# Nanobody swaps against a Gracilibacillus SAV0927 family protein

The target was a SAV0927 family protein from Gracilibacillus. Its site was a mostly helical surface of nonpolar and charged side chains, and the binder was a nanobody (VHH). All structures and binding effects here were computed, so they are plausible estimates rather than measurements.

Target sequence: MKKLTLSYIKDEKQNSETRLISFIGNTIRFDLAIIQSPLFHPDLLVIDLNTNKYSKIQLDTLLEPNYVEHTFQYNEMEADDIKKYLSPIIAAYK

Starting nanobody: EVQLVESGGGLVQPGGSLRLSCAASDYTVTIYLMGWYRQAPGKGREFVAAISLDGNTAYADSVKGRFTISRDNSKNTVYLQMNSLRAEDTAVYYCAAWTLDGGPSRYWGQGTQVTVSS

Computed backbone of the complex, before any changes:
């Protein structure tokens, strides 16, 4: 008789840096968490704290047509806001 | 295709000021983000400052309060006002621009030398 044994394929603990930013866009307020960790490198994990949607972001994917619209469920105006406010911040990360 | 031309570099004493300019050649392309990076001899290229189309900015911690980035969208030109310069600011400064012309594209200038020396 086989025993069912659960084991982790990966179980790692990593320190991360979390940056919290808030800004007023054209139609809504944005409250975002930006998480930098070796686990996501070269991406940053960006979380919309109002909707709990998230996305892995590099500057290229932030600016890619339809990417943040799909991952955050943003309309075109909200996507434009996040590109303009977040792009200088994302450019600062390595 | 966008071409970036930097100007304003030079030799300056510690505590002095310089103003860098970078003009983009193509006025038909929307440039969402412009910025400055620098590279000192034997080191990697590091972020200095960036400014978005709407004027939102970010700065490296090492330059906050000393450097100010600004932008003239009608000229597709970005400026870097560098005050209270230090020897560690010595580097080649590169202008960068990000566009959405058929997809995300990043462009670099040729660089301008800034030397801070007593």
């Amino acid at each position: 008789m086989k025993k069912l044994t659960l084991s982790y394929i990966k179980d790692e603990k990593q320190n991360s840096e979390t940056r919290l930013i808030s800004f007023i866009g054209n139609t809504i307020r944005f409250d975002l968490a930006i998480i930098q960790s070796p686990l996501f490198h070269p991406d940053l994990l960006v979380i919309d704290l109002n909707t709990n949607k998230y996305s892995k972001i590099q500057l290229d994917t932030l600016l890619e047509p339809n990417y943040v619209e799909h991952t955050f469920q943003y309309n075109e105006m909200e996507a434009d806001d996040i590109k303009k406010y977040l792009s200088p911040i994302i450019a600062a990360y390595k | 295709e966008v071409q970036l031309v930097e100007s304003g570099g030079g030799l300056v004493q510690p505590g002095g000021s310089l103003r860098l300019s970078c003009a983009a050649s193509d006025y038909t392309v929307t440039i969402y983000l412009m910025g400055w990076y620098r590279q000192a001899p034997g080191k990697g290229r590091e972020f200095v400052a960036a400014i978005s189309l709407d004027g939102n900015t970010a700065y490296a911690d090492s330059v906050k309060g000393r450097f100010t980035i600004s932008r003239d969208n009608s000229k597709n030109t970005v400026y870097l006002q560098m005050n209270s310069l230090r020897a560690e600011d010595t580097a080649v400064y590169y202008c960068a621009a990000w566009t959405l012309d058929g997809g995300p594209s990043r462009y670099w200038g040729q660089g301008t030398q800034v030397t801070v020396s007593s």

Residues are numbered sequentially along each chain, not by an antibody scheme. In the starting model, binder Leu33, Ala50, Ser52 and Ala58 surrounded target Pro88, and binder Asp54 formed a salt bridge with target Lys84. CDR3 covered target Leu59 and Leu63, while framework residues Tyr37 and Phe47 met target Ala91. Each trial was built on the best design so far and compared with it.

## Around target Pro88

Trial 1 combined p.Leu33Phe + p.Thr57Val. Leu33 in CDR1 had rested against target Leu59, Ser87 and Pro88, while Thr57 in CDR2 only grazed Pro88. The variant ranked far lower and could not be placed reliably on the target. Either swap could have been responsible.

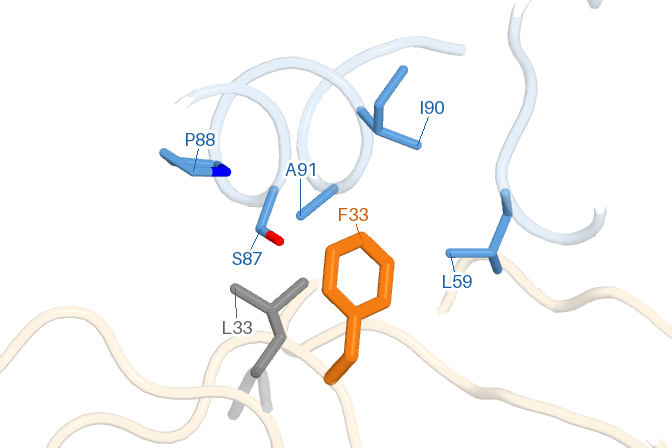
Binder p.Leu33Phe, with the old side chain in gray, the new one in orange, and target Leu59, Ser87, Pro88, Ile90 and Ala91 in blue. Each close-up shows one of several predicted models, with close polar atoms joined by dashes; the text follows the consensus of the predictions, so the two can differ.

Trial 2 made p.Ser52Asp + p.Leu100Arg + p.Pro104Val. Ser52 had touched target Lys84 and Pro88 and hydrogen-bonded to the Lys84 backbone. Leu100 had met target Leu63, and Pro104 target Asp60 and Glu64. The predicted effect was strongly negative, with no dependable binding mode. New charges beside nonpolar residues may have been costly, but no swap was isolated.

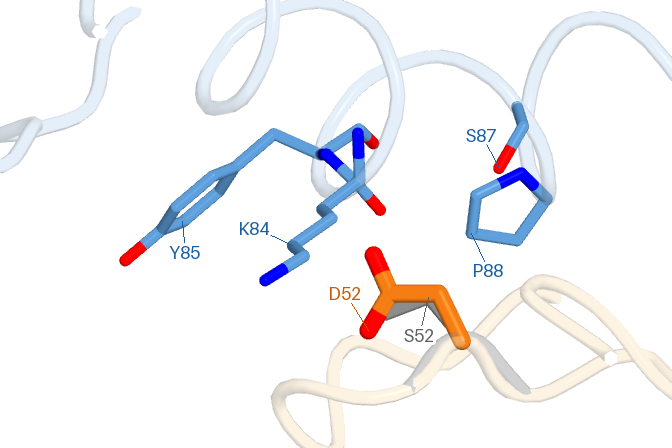
Binder p.Ser52Asp, overlaid on the earlier pose, with target Lys84, Tyr85, Ser87 and Pro88.

Trial 3 applied p.Leu33Phe alone, at the contact with target Leu59, Ser87 and Pro88. It scored far below the starting design, and its placement was uncertain. A rigid aromatic ring probably fitted poorly in the space that leucine had filled.

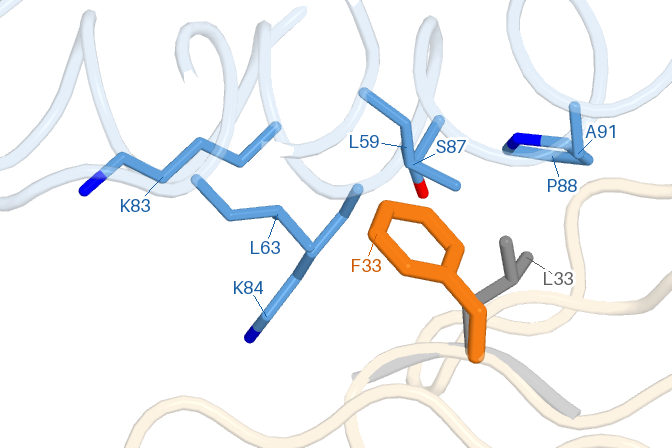
Binder p.Leu33Phe on the earlier pose, among target residues including Leu59, Ser87 and Pro88.

Trial 4, p.Leu33Met + p.Ala58Met, replaced two residues that had both touched target Pro88. Predicted binding was greatly reduced, and no convincing complex emerged. The long, flexible methionines kept both positions nonpolar, which suggested a problem of shape at one or both.

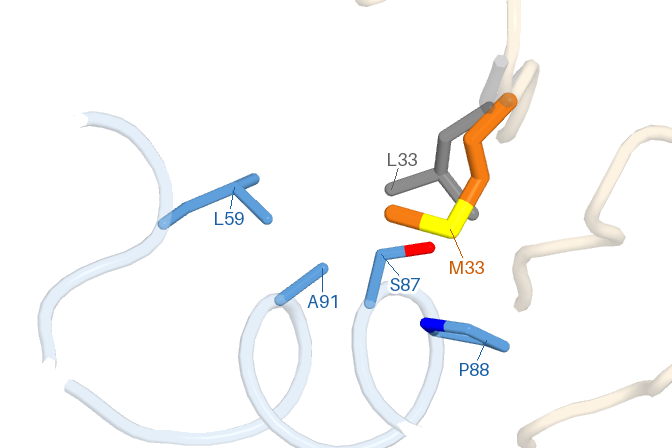
Binder p.Leu33Met on the earlier pose, with target Leu59, Ser87, Pro88 and Ala91.

In trial 5, p.Thr57Ile + p.Ala58Gly altered the threonine at the edge of target Pro88 and the alanine lying against it. The pair was predicted to be highly deleterious and left the pose unresolved. Glycine removes a methyl group and loosens the backbone, although the isoleucine could equally have been the cause.

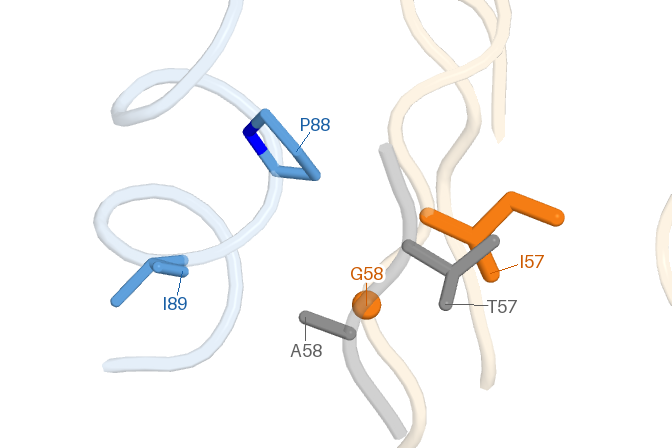
Binder p.Thr57Ile + p.Ala58Gly beside target Pro88 and Ile89.

## CDR1 and CDR3 near target Leu63 and Lys84

Trial 6 introduced p.Leu100Ile where the leucine had contacted target Leu63. It ranked far lower, without a trustworthy pose. Isoleucine differs from leucine only in its branching, and the contacts did not explain so large an effect.

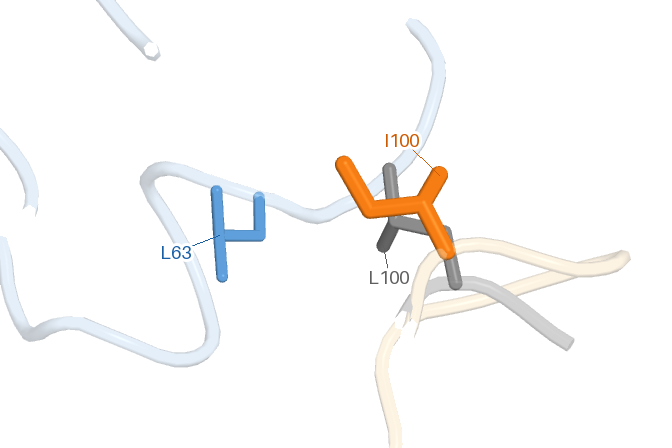
Binder p.Leu100Ile beside target Leu63.

Trial 7, p.Tyr32Asp, replaced a CDR1 ring that had leaned on target Lys84. The predicted effect was strongly negative, and the nanobody's position became uncertain. Although aspartate can pair with lysine, its charge may have been unwelcome near target Leu63 and Asp80.

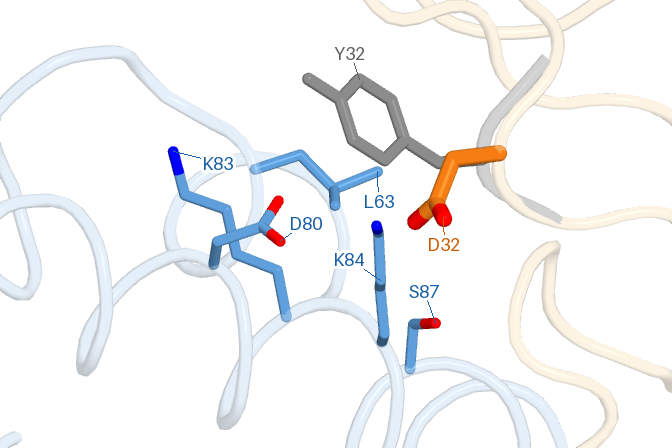
Binder p.Tyr32Asp on the earlier pose, with target Leu63, Asp80, Lys83, Lys84 and Ser87.

Trial 8 brought together p.Tyr32Val + p.Leu100Ile + p.Pro104Tyr. On the target, the old residues had touched Lys84, Leu63, and the Asp60 and Glu64 pair, respectively. The variant ranked higher and became the best design so far. All three new side chains met target Leu63, and Tyr104 also lay against target Asp60, while binder Tyr37 lost its hydrogen bond to the target Ala91 backbone. Joint burial of Leu63 was a plausible reason, though no single swap could be credited. Since p.Leu100Ile alone had ranked far lower, its effect appeared to depend on its neighbours.

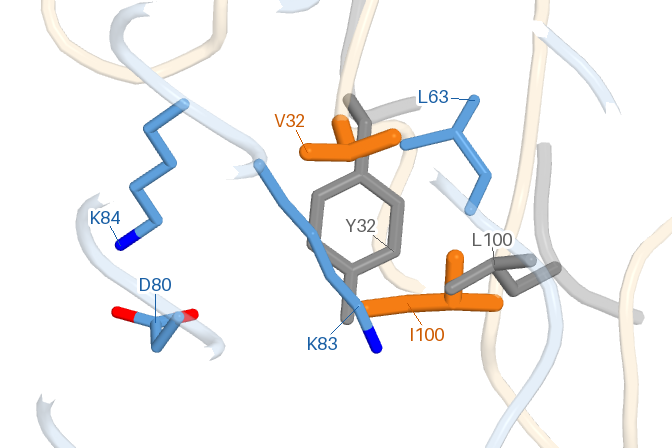
Binder p.Tyr32Val + p.Leu100Ile with target Leu63, Asp80, Lys83 and Lys84.

## The rim and core of the interface

Trial 9 reversed a CDR3 charge with p.Arg106Glu. The arginine had made no stable contact with the target. Predicted binding was improved, and the swap was carried forward. Glu106 formed a salt bridge with target Lys94, the C-terminal residue, so charge complementarity was the likely cause. Binder Tyr37 regained its hydrogen bond and also met Lys94, and binder Ala58 reached target Ile89. Contacts of binder Leu53 with target Lys84 and binder Trp98 with target Leu63 were lost.

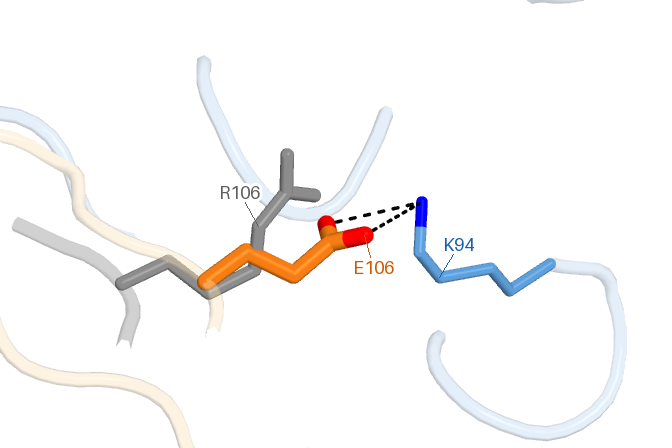
Binder p.Arg106Glu beside target Lys94.

Trial 10 made p.Val29Ile at a CDR1 position with no persistent target contact. It was predicted to be neutral and was not retained. Ile29 likewise stayed off the target, which probably explained the result, although binder Asn56 picked up a contact with target Lys84.

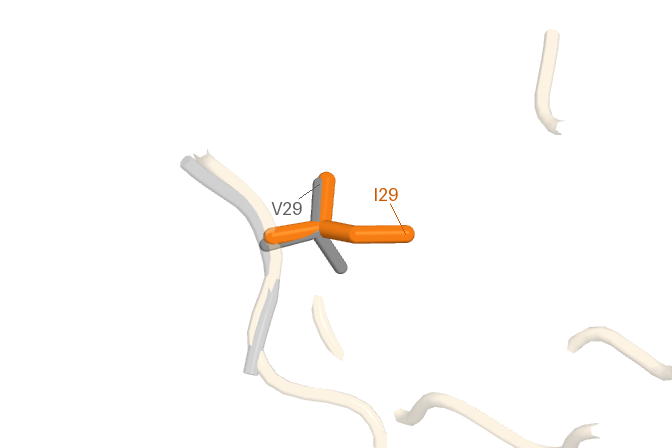
Binder p.Val29Ile, with no target residue near enough to be drawn.

Trial 11, p.Leu33Val + p.Ile100Gly, shortened the side chain touching target Leu59, Ser87 and Pro88 and removed one touching target Leu63. It scored far below the best design so far and yielded no reliable complex. Lost nonpolar packing at either position could have accounted for this.

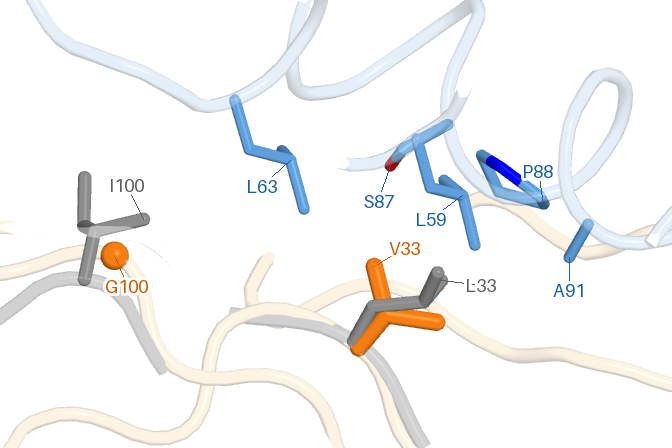
Binder p.Leu33Val + p.Ile100Gly on the earlier pose, with target Leu59, Leu63, Ser87, Pro88 and Ala91.

## CDR2 along the target's Lys84 helix

In trial 12, p.Thr57Phe put a ring where threonine had just brushed target Pro88. Predicted binding was sharply reduced. The nanobody shifted on the target, and Phe57 found no lasting partner there. The effect may have been indirect, through the conformation of CDR2.

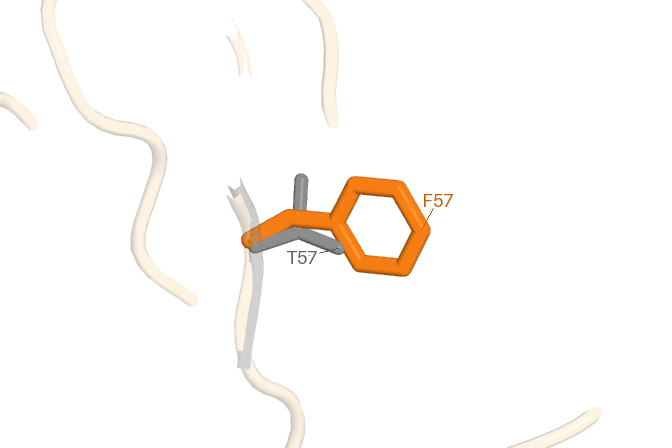
Binder p.Thr57Phe, with the old binder overlaid on the new pose and no target residue near enough to be drawn.

Trial 13, p.Asp54Gln, removed the charge from the residue salt-bridged to target Lys84. The swap was predicted to be highly deleterious. Gln54 lay against target Lys94 instead, suggesting that the ion pair had helped hold CDR2 in register.

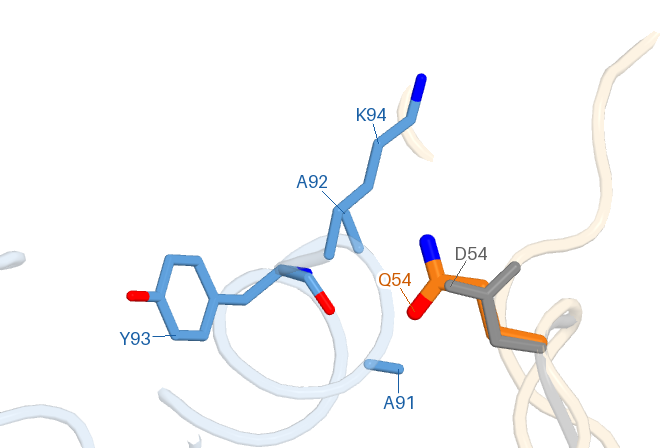
Binder p.Asp54Gln, with the old binder overlaid on the new pose, near target Ala91, Ala92, Tyr93 and Lys94.

Trial 14 combined p.Asp54Gln + p.Thr57Val + p.Tyr104His. Asp54 had paired with target Lys84, and Thr57 had skimmed target Pro88. Tyr104 had covered target Leu59, Asp60 and Leu63, with its backbone hydrogen-bonded to target Glu64. The variant ranked far lower. Gln54 touched Lys84 without a salt bridge, Val57 remained marginal, and His104 kept only Asp60, to which it hydrogen-bonded. Losing the ion pair and the leucine contacts could both have contributed.

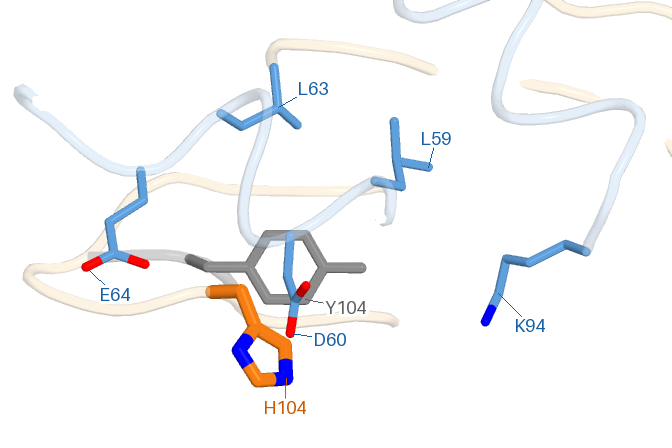
Binder p.Tyr104His with target Leu59, Asp60, Leu63, Glu64 and Lys94.

Trial 15 paired p.Val29Ile + p.Ala58Phe. Val29 had lacked a regular target partner, whereas Ala58 had touched target Pro88 and Ile89. The predicted effect was positive, and both swaps were kept. Phe58 preserved those contacts and extended to target Arg19 and Ala92, while Ile29 remained outside the interface. Because p.Val29Ile alone had been neutral, the ring's wider packing probably supplied the gain.

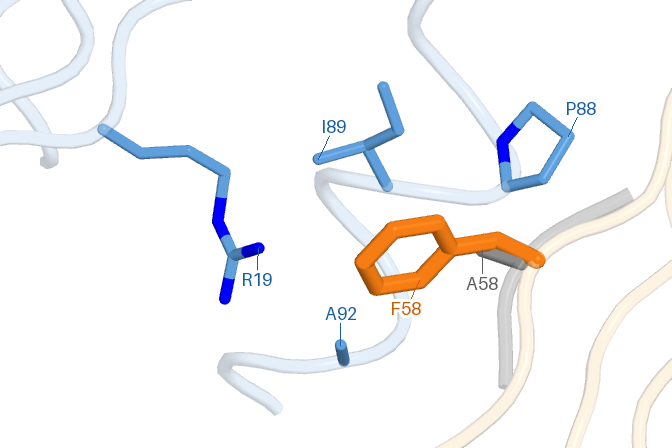
Binder p.Ala58Phe with target Arg19, Pro88, Ile89 and Ala92.

Trial 16 applied p.Ser52His to a serine that by then touched only target Pro88. Predicted binding was essentially unchanged, and serine was retained. His52 met target Lys84 instead, as did binder Asn56, while binder Val32 lost target Leu63. These gains and losses may have cancelled out.

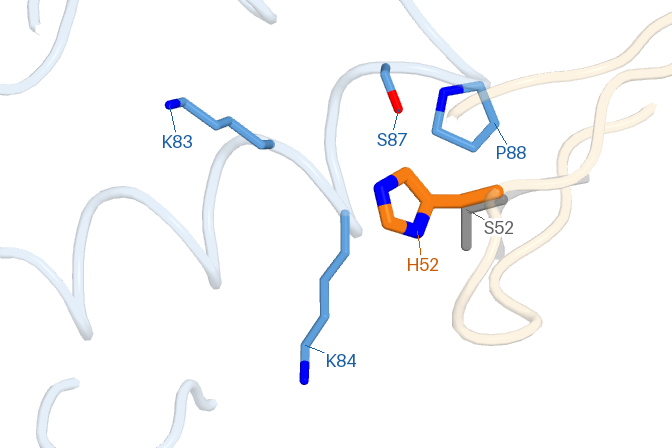
Binder p.Ser52His with target Lys83, Lys84, Ser87 and Pro88.

Trial 17, p.Ser52Trp + p.Glu106Gln, changed the serine against target Pro88 and the glutamate paired with target Lys94. It scored far below the best design so far, with no well-defined pose. Crowding by tryptophan, loss of the salt bridge, or both may have been responsible.

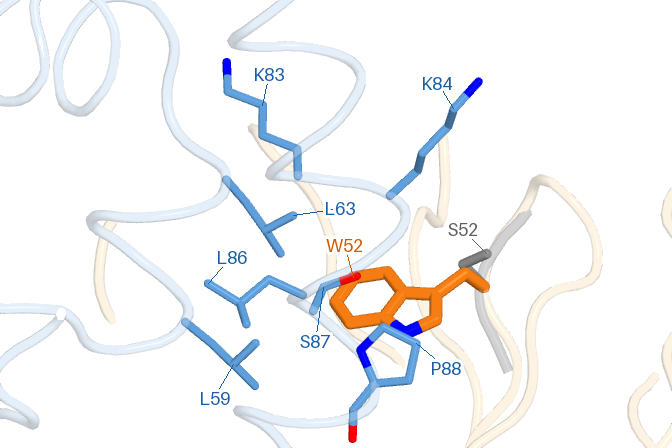
Binder p.Ser52Trp on the earlier pose, among target residues including Lys83, Lys84, Ser87 and Pro88.

## The whole interface

The best design overall came from trial 15 and carried p.Val29Ile + p.Tyr32Val + p.Ala58Phe + p.Leu100Ile + p.Pro104Tyr + p.Arg106Glu. It ranked far higher than the start, and its interface was predicted with confidence.

Final nanobody: EVQLVESGGGLVQPGGSLRLSCAASDYTITIVLMGWYRQAPGKGREFVAAISLDGNTFYADSVKGRFTISRDNSKNTVYLQMNSLRAEDTAVYYCAAWTIDGGYSEYWGQGTQVTVSS

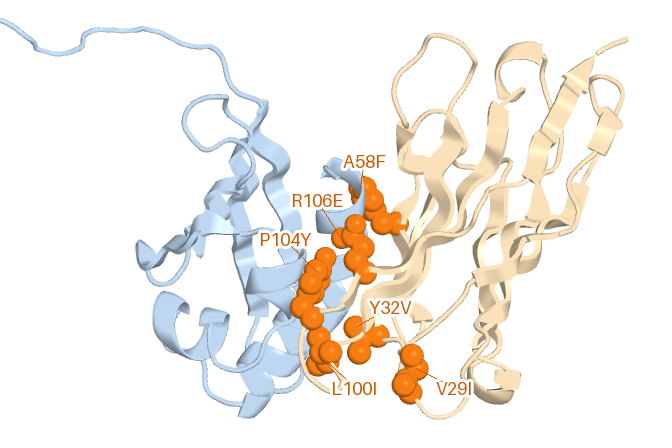
The final complex, with the target in pale blue, the binder in pale orange and the side chains that differ from the start as orange spheres.

The predictions favored a closely fitted nonpolar centre flanked by two salt bridges. In the centre, binder Leu33 sat against target Leu59, Ser87 and Pro88, and an aromatic ring at binder position 58 spanned target Arg19, Pro88, Ile89 and Ala92. Binder Val32, Ile100 and Tyr104 were favored as a set over target Leu59, Asp60 and Leu63. On the flanks, acidic side chains at binder positions 54 and 106 matched target Lys84 and Lys94. Binder Tyr37, Phe47, Ala50, Asn56 and Trp98 also made contacts but were never varied.

On the evidence of single swaps, the predictions argued against phenylalanine at binder position 33 or 57, aspartate at 32, glutamine at 54, and isoleucine at 100 without its accompanying swaps. Every variant that replaced Leu33 or Thr57 ranked far lower, as did those with glycine at 58 or 100, or aspartate or tryptophan at 52, although most carried other swaps that could have shared the blame.